Engineer: A histidine sits amid the hydrophobic side chains of a helix, next to an exposed strand, at the binding site on this IS3 family transposase from Arthrobacter.

The target sequence is: MLNRQFETATKHTKWATDVTEFTVGASKIYVSPVLDLHDNRIVSVMAGPSPSVKMVTDGLRTAISGLAPNERPLVHSDQGFQYRHTLWQDTLRGAGLTQSMSRKGTCLDNAAMEGFFSHLKEEWFRIQQPSTVEQFHIGLTEYLRWWNSTRIQQRLGYLSPDEYLAQTLATA

The starting minibinder is: MKILSSKEYKKKAKKVRKKMKEAGFSEKEVKDFNNLGTSIEVNDGTFSTLKIYSKNGKKSVEVEL

Computed backbone of the complex, before any changes:
Amino acid sequence: MLNRQFETATKHTKWATDVTEFTVGASKIYVSPVLDLHDNRIVSVMAGPSPSVKMVTDGLRTAISGLAPNERPLVHSDQGFQYRHTLWQDTLRGAGLTQSMSRKGTCLDNAAMEGFFSHLKEEWFRIQQPSTVEQFHIGLTEYLRWWNSTRIQQRLGYLSPDEYLAQTLATA
Amino acid sequence: MKILSSKEYKKKAKKVRKKMKEAGFSEKEVKDFNNLGTSIEVNDGTFSTLKIYSKNGKKSVEVEL
């Protein structure tokens, strides 16, 4: 029954990841989400003072820890130095996962992450204007909960990511 | 709600600092939040939890917000 148009018909089939930067006062904060392309859910987020290989790899390990034994998503990113690093690649290989990379803005999979970053910045960061790093982390956590649980999206038939996943699981 | 009032921020910040102290973070570490190796981690797809690591990585705490 499943064919190539159902390659993302279930959760944990394909993930996207990238890093974006925020400025709060004199501090830089980097945010590295893992996004499930099936339901547009945020699976994990690391946020911290530098866009290190360790940060993105720790986020990947957190996302991997939530996988069932038969779930082996393809992990897609741009060609950033983090994703070309052996720590990242060895982590994927140790978990039996496949890596995919493309130039920024040349693949629809990158577009989903870029869209998320745009919404995060426009719908939360520029409105909330957190004044401290602590406020940034607290507010980001609340936005991500809202994104998954509540934010309706046209691509999902005007369901939130959590609602879309629940509907898909119920009809499977 | 994606936008927090000042009151909501203060309540959540108090909870974060309390949980950090309970997990053995020092007063200096709590005050120097920006200098910690801090992150938001999600194990099951919920983002209600903020995870905070000490600088040396030996301590961590998860706080449900």

Analyst: That histidine is the target's H137. The binder lays its first strand along the target's strand around M46, while its opening loop and helix cover the target's Q128 and I138. All the structures and binding outcomes here are predicted, and none is measured.

Engineer: The first variant makes K2→A and V42→I in the binder. K2 rests against the target's E123, Y143 and W146, and V42 against its V43. What happens?

Analyst: It ranks better and becomes the incumbent. A2 keeps the aromatic contacts, while binder I42 reaches the target's I42, L144 and N148. The larger branched side chain may fill that mostly hydrophobic patch more fully, though either mutation could be responsible.

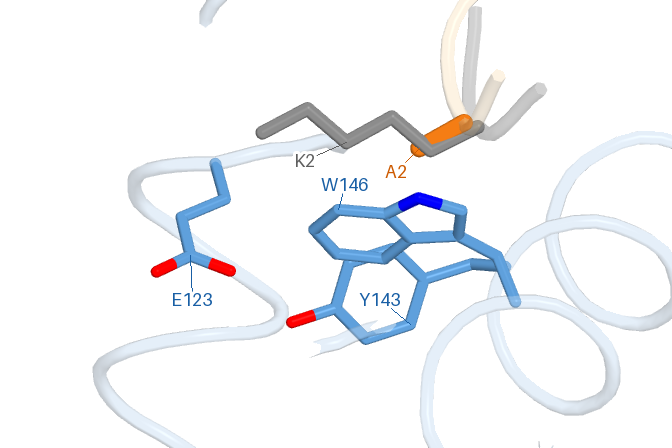
K2→A near the target's E123, Y143 and W146, with the old side chain gray, the new one orange and target residues blue. In every panel, a dashed line is a polar contact in that particular model; the text goes by what most predictions agree on, which may be fewer bonds.

Engineer: What about F33→Y, T38→W and T46→Y? F33 lies on the target's V133, E134 and H137. T38 hydrogen-bonds to its A47 and H137, and T46 to its R145 through the backbone.

Analyst: The modelled interaction gets much weaker. W38 packs against target A47, H137 and L140, but Y33 leaves V133, Y46 loses the R145 bond, and binder I40 slips off target V45. The added bulk may disturb how the strand sits.

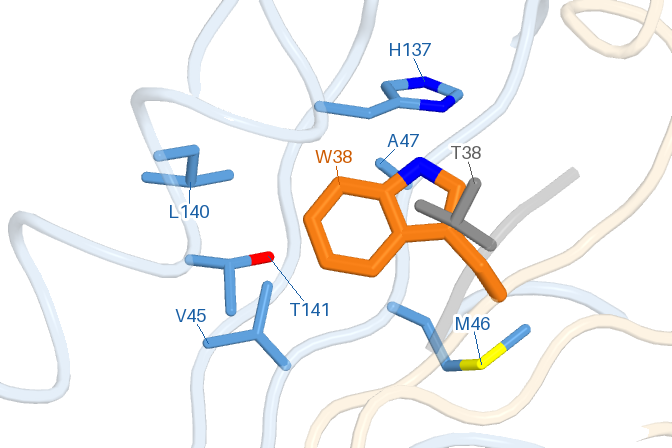
T38→W among the target's V45, M46, A47, H137, L140 and T141.

Engineer: Take S39→G with L65→Y. S39 touches the target's M46, and L65 its I138 and T141.

Analyst: This ranks far worse. G39 hardly reaches M46, and Y65 gives up I138, although its backbone bonds to target R145. Lost packing or a strand loosened by glycine could each explain it.

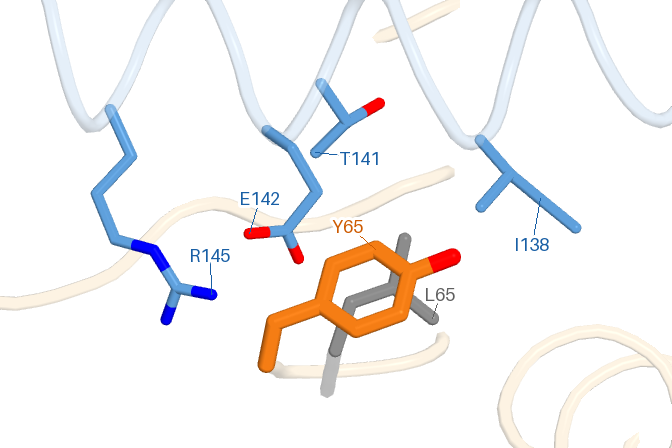
L65→Y beside the target's I138, T141, E142 and R145.

Engineer: And L4→F alone? The leucine contacts the target's E142 and makes a backbone hydrogen bond to its Q128.

Analyst: It ranks worse. F4 adds target I138, but the Q128 bond goes, and binder A2 and I3 lose their aromatic partners. The ring probably pushes the opening loop out of place.

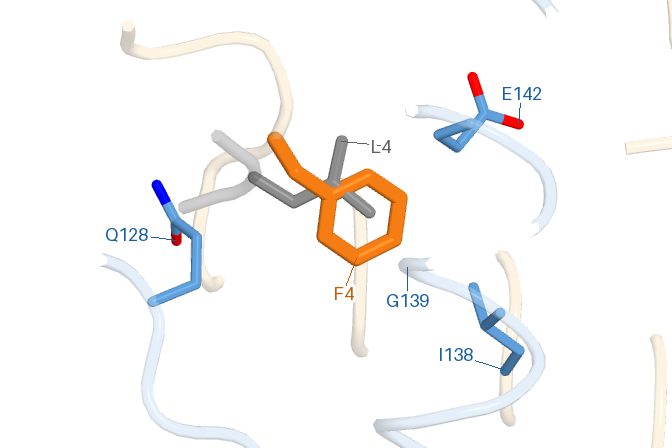
L4→F with the target's Q128, I138, G139 and E142.

Engineer: Binder N34, in a loop, hydrogen-bonds to the target's S27 and leans on its V133. How does N34→S fare?

Analyst: The modelled interaction gets stronger, so S34 joins the incumbent. Serine only grazes target S27, P49 and V133, so the contacts don't explain the gain. A smaller side chain may simply fit this loop more easily.

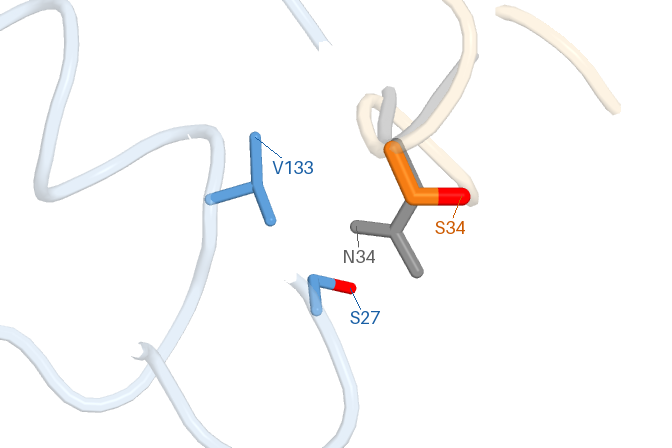
N34→S next to the target's S27 and V133.

Engineer: Now L36→M, T38→K and L50→M. T38 bonds to the target's A47 and H137. L36 skims its G48, P49 and H137, and L50 its H137, I138 and T141.

Analyst: The variant ranks worse, and the pose shifts. M50 packs on target H137 and I138, but M36 has no stable partner, and the backbone bonds to target A47 and V45 disappear. Disrupted strand pairing is a likely cost, with no single mutation isolated.

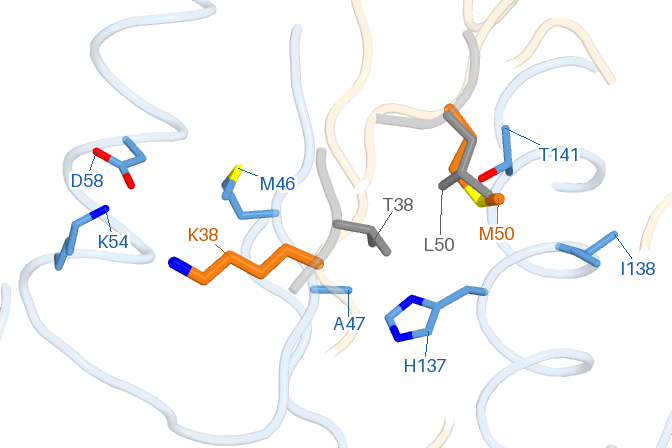
T38→K and L50→M with the target's M46, A47, K54, D58, H137, I138 and T141.

Engineer: What of A2→G and S48→E? A2 sits against the target's Y143 and W146, while S48 is just within reach of its T141 and R145.

Analyst: Together they weaken the modelled interaction. G2 only brushes the rings, binder I3 loses target W124 and Q128, and E48 forms no salt bridge with R145. Alanine's methyl group may help steady the loop.

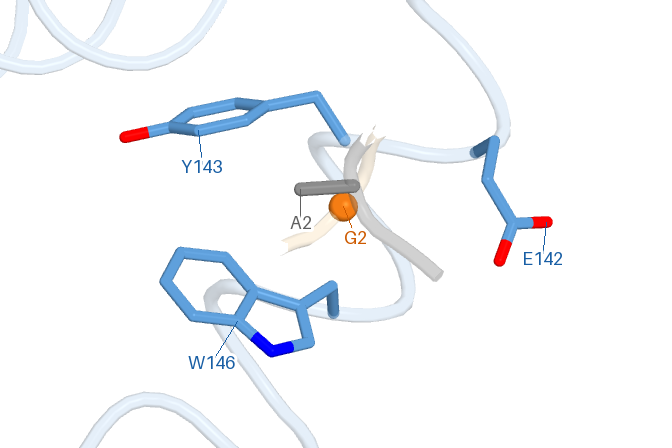
A2→G near the target's E142, Y143 and W146.

Engineer: In the binder's helix, Y9 hydrogen-bonds to the target's E134 and packs against its Q135 and I138. What does Y9→K do?

Analyst: It ranks far worse. Lysine finds a hydrogen bond to target Q128 but abandons the tyrosine's partners. Binder I3 also loses target W124 and I127, and L4 loses its Q128 bond. The ring seems to support both the helix contact and the neighbouring loop.

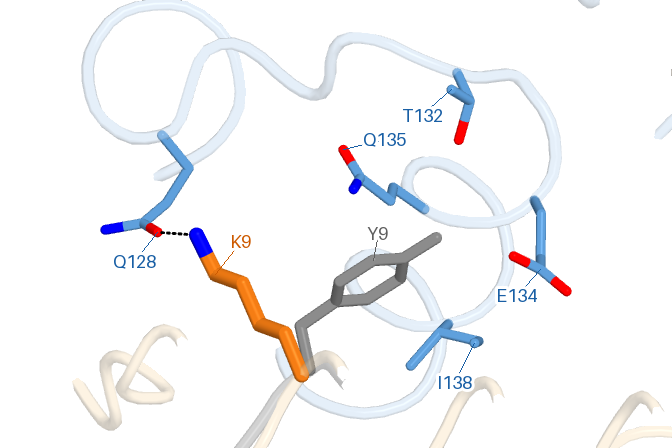
Y9→K among the target's Q128, T132, E134, Q135 and I138.

Engineer: Consider L36→F, where the leucine lightly touches the target's G48, P49 and H137.

Analyst: The modelled interaction gets weaker. F36 merely grazes P49, and binder I42 loses contact with target R145. The ring finds no new packing, though these small changes leave the cause unclear.

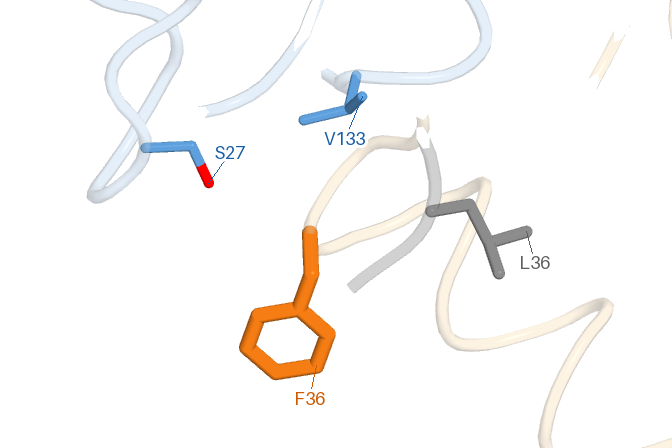
L36→F near the target's S27 and V133, with the old binder laid onto the new pose.

Engineer: How about F33→I, T46→Q and L65→K? F33 covers the target's V133, E134 and H137, T46's backbone bonds to its R145, and L65 meets its I138 and T141.

Analyst: That combination ranks far worse. I33 keeps only E134, Q46 has no lasting contact, and K65 trades its packing partners for a place beside the positively charged R145. Lost hydrophobic cover and charge repulsion may both contribute.

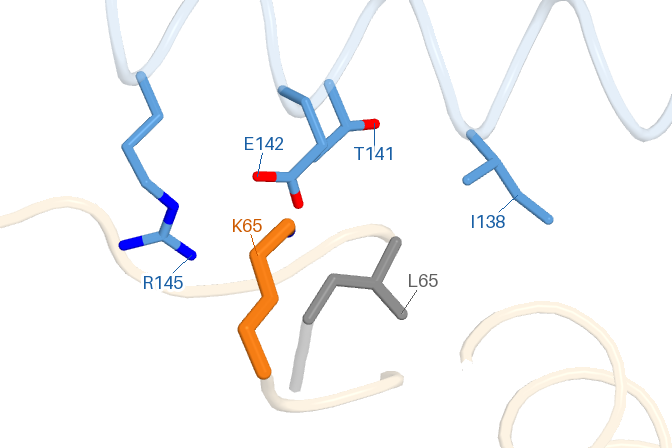
L65→K beside the target's I138, T141, E142 and R145.

Engineer: Next come I3→T, G37→T and T38→V. I3 contacts the target's W124, I127 and Q128. G37 skims its A47 and G48, and T38 bonds to its A47 and H137.

Analyst: This ranks better, and all three mutations carry forward. T3 retains I127 and Q128, and T37 lightly spans target M46 through P49, plus M55. V38 loses the H137 hydrogen bond but keeps the backbone pairing with A47 and packs against both. Threonine and valine are beta-branched and favor strands, so they may firm up this edge. The gain comes despite a lost salt bridge between binder K12 and target E142.

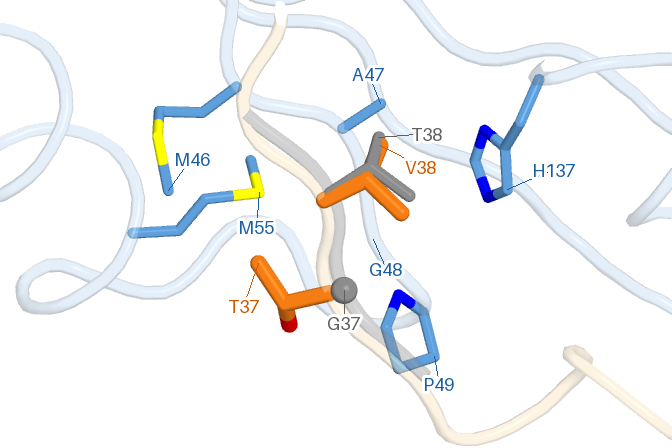
T38→V and G37→T along the target's M46, A47, G48, P49, M55 and H137.

Engineer: From that incumbent, what do T3→F and Y9→L give? T3 touches the target's I127 and Q128, while Y9 bonds to its E134 and packs there and on Q135 and I138.

Analyst: A weaker modelled interaction. F3 adds target W124, and L9 lies against Q128, Q135 and I138 but cannot hydrogen-bond to E134. Losing tyrosine's hydroxyl may matter, though F3 could share the blame.

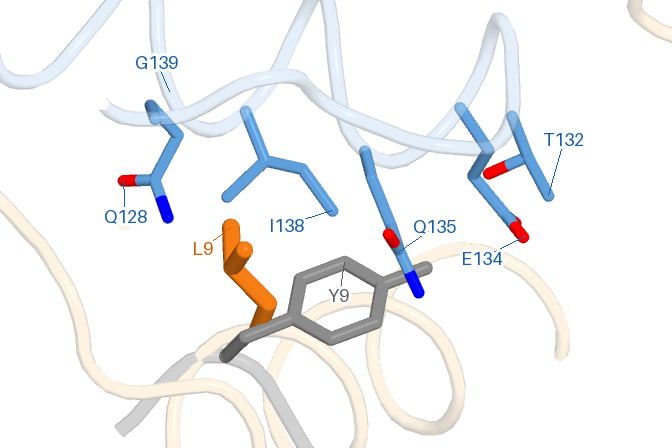
Y9→L among the target's Q128, T132, E134, Q135, I138 and G139.

Engineer: Suppose T3→F comes with S34→N instead. T3 has those same partners, and S34 barely reaches the target's S27, P49 and V133.

Analyst: This too ranks worse. F3 swaps target I127 for W124, N34 packs on V133, and binder Y9 loses target E134. Asparagine already ranks below serine at 34, so the phenylalanine's own effect remains uncertain.

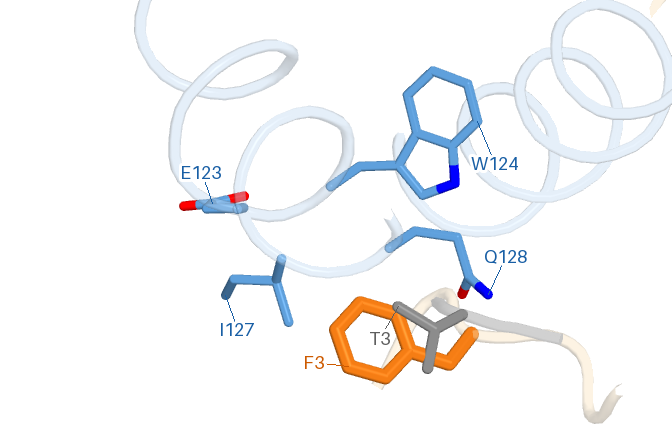
T3→F with the target's E123, W124, I127 and Q128.

Engineer: What about T37→G by itself? The threonine has only light contacts, with the target's M46 through P49 and M55.

Analyst: The modelled interaction weakens. Glycine just skims A47 and G48, binder V38 and S39 lose their packing on target A47 and M46, and binder G45 loses its bond to target R145. The K12 salt bridge returns without rescuing it. This isolates a benefit of T37, probably from holding the strand in shape.

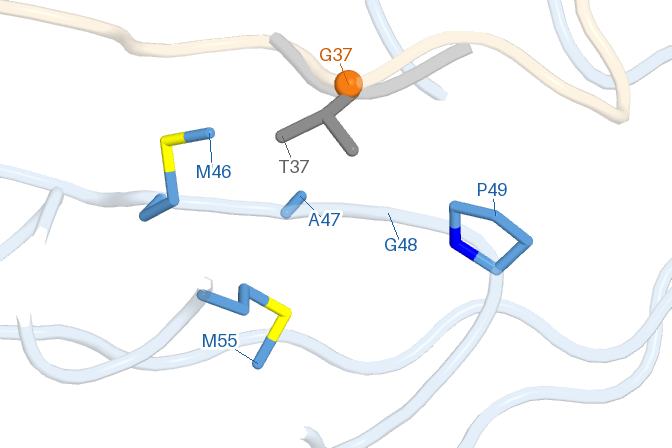
T37→G along the target's M46, A47, G48, P49 and M55.

Engineer: Binder Y53, on the second strand, barely meets the target's M46. Does Y53→F matter?

Analyst: It ranks about the same, and the incumbent stays. F53 grazes M46 just as tyrosine does, so the hydroxyl appears to contribute little.

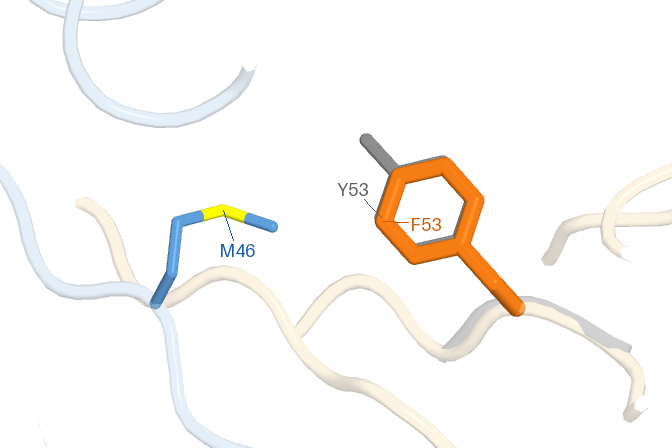
Y53→F beside the target's M46.

Engineer: Then G45→M and L65→F? G45's backbone bonds to the target's R145, and L65 rests on its I138 and T141.

Analyst: The pair ranks worse. F65 keeps both partners and adds target E142, but M45 loses the R145 bond and makes no steady contact. The loop may need glycine's flexibility, although the ring could also be costly.

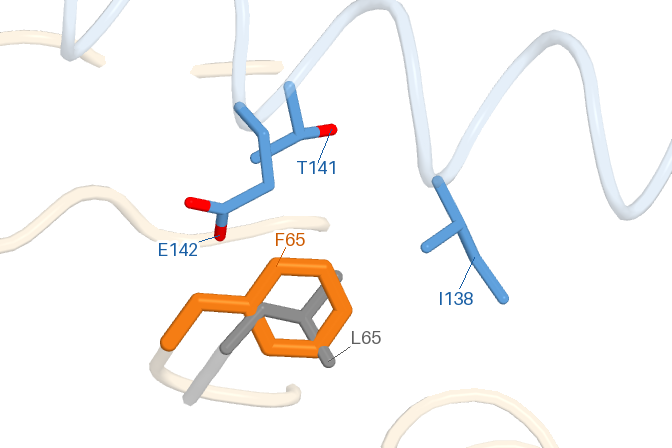
L65→F against the target's I138, T141 and E142.

Engineer: And S34→Y, replacing the serine that brushes the target's S27, P49 and V133?

Analyst: The modelled interaction gets weaker. Y34 packs on V133, but binder T3 loses target I127, and Y9 loses its packing on target E134. As with asparagine, a larger side chain here may unsettle contacts elsewhere.

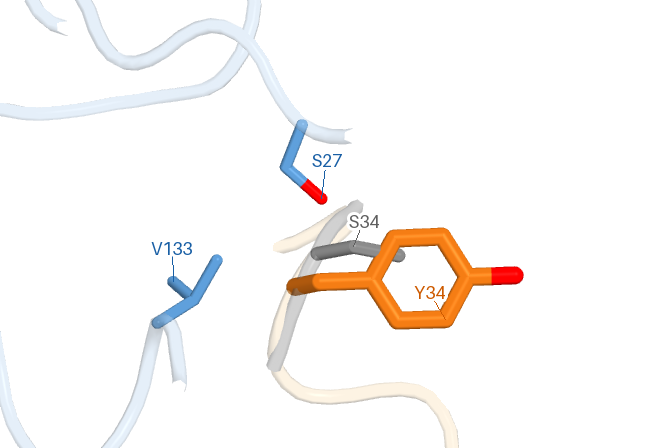
S34→Y next to the target's S27 and V133.

Engineer: Which design comes out best overall?

Analyst: The one carrying K2→A, I3→T, N34→S, G37→T, T38→V and V42→I. It ranks far better than the start, with a confidently predicted interface.

Its sequence is: MATLSSKEYKKKAKKVRKKMKEAGFSEKEVKDFSNLTVSIEINDGTFSTLKIYSKNGKKSVEVEL

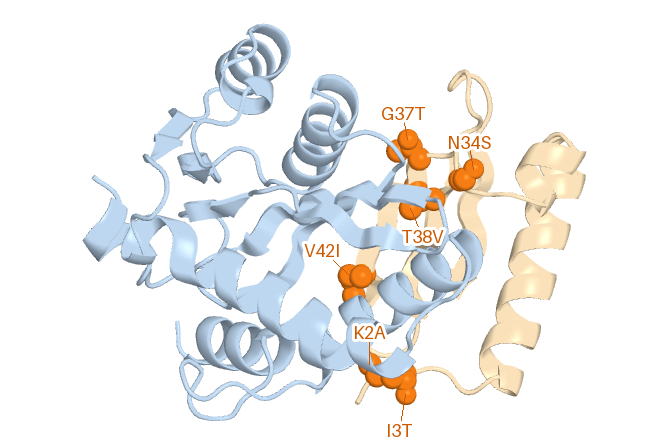
The whole final complex, with the target pale blue, the binder pale orange and side chains that differ from the start as orange spheres.

Engineer: So what does this target want from a binder?

Analyst: The predictions favor a strand that pairs its backbone with the target's V45 and A47 and carries beta-branched side chains. In the binder, T37 appears to brace that strand, V38 covers target H137, and I40 and I42 meet the patch running from target L140 to N148.

On the target's helix, they favor binder Y9, whose ring and hydroxyl engage E134, Q135 and I138. Binder L4, V16 and L65 add hydrophobic cover around I138, F33 lies over V133 and H137, and R17 forms a salt bridge with E134. Small residues suit the binder's loops: A2 against the target's aromatic rings, S34 near its V133, and G45 bonding to its R145.

They disfavor aromatic rings at binder positions 4, 34 and 36, lysine at 9 and glycine at 37. Tryptophan or lysine at 38, and replacements for F33 or L65, also look unfavorable, though that evidence comes only from combined mutations. Extra local packing is best avoided when it costs the backbone hydrogen bonds that hold the binder in place.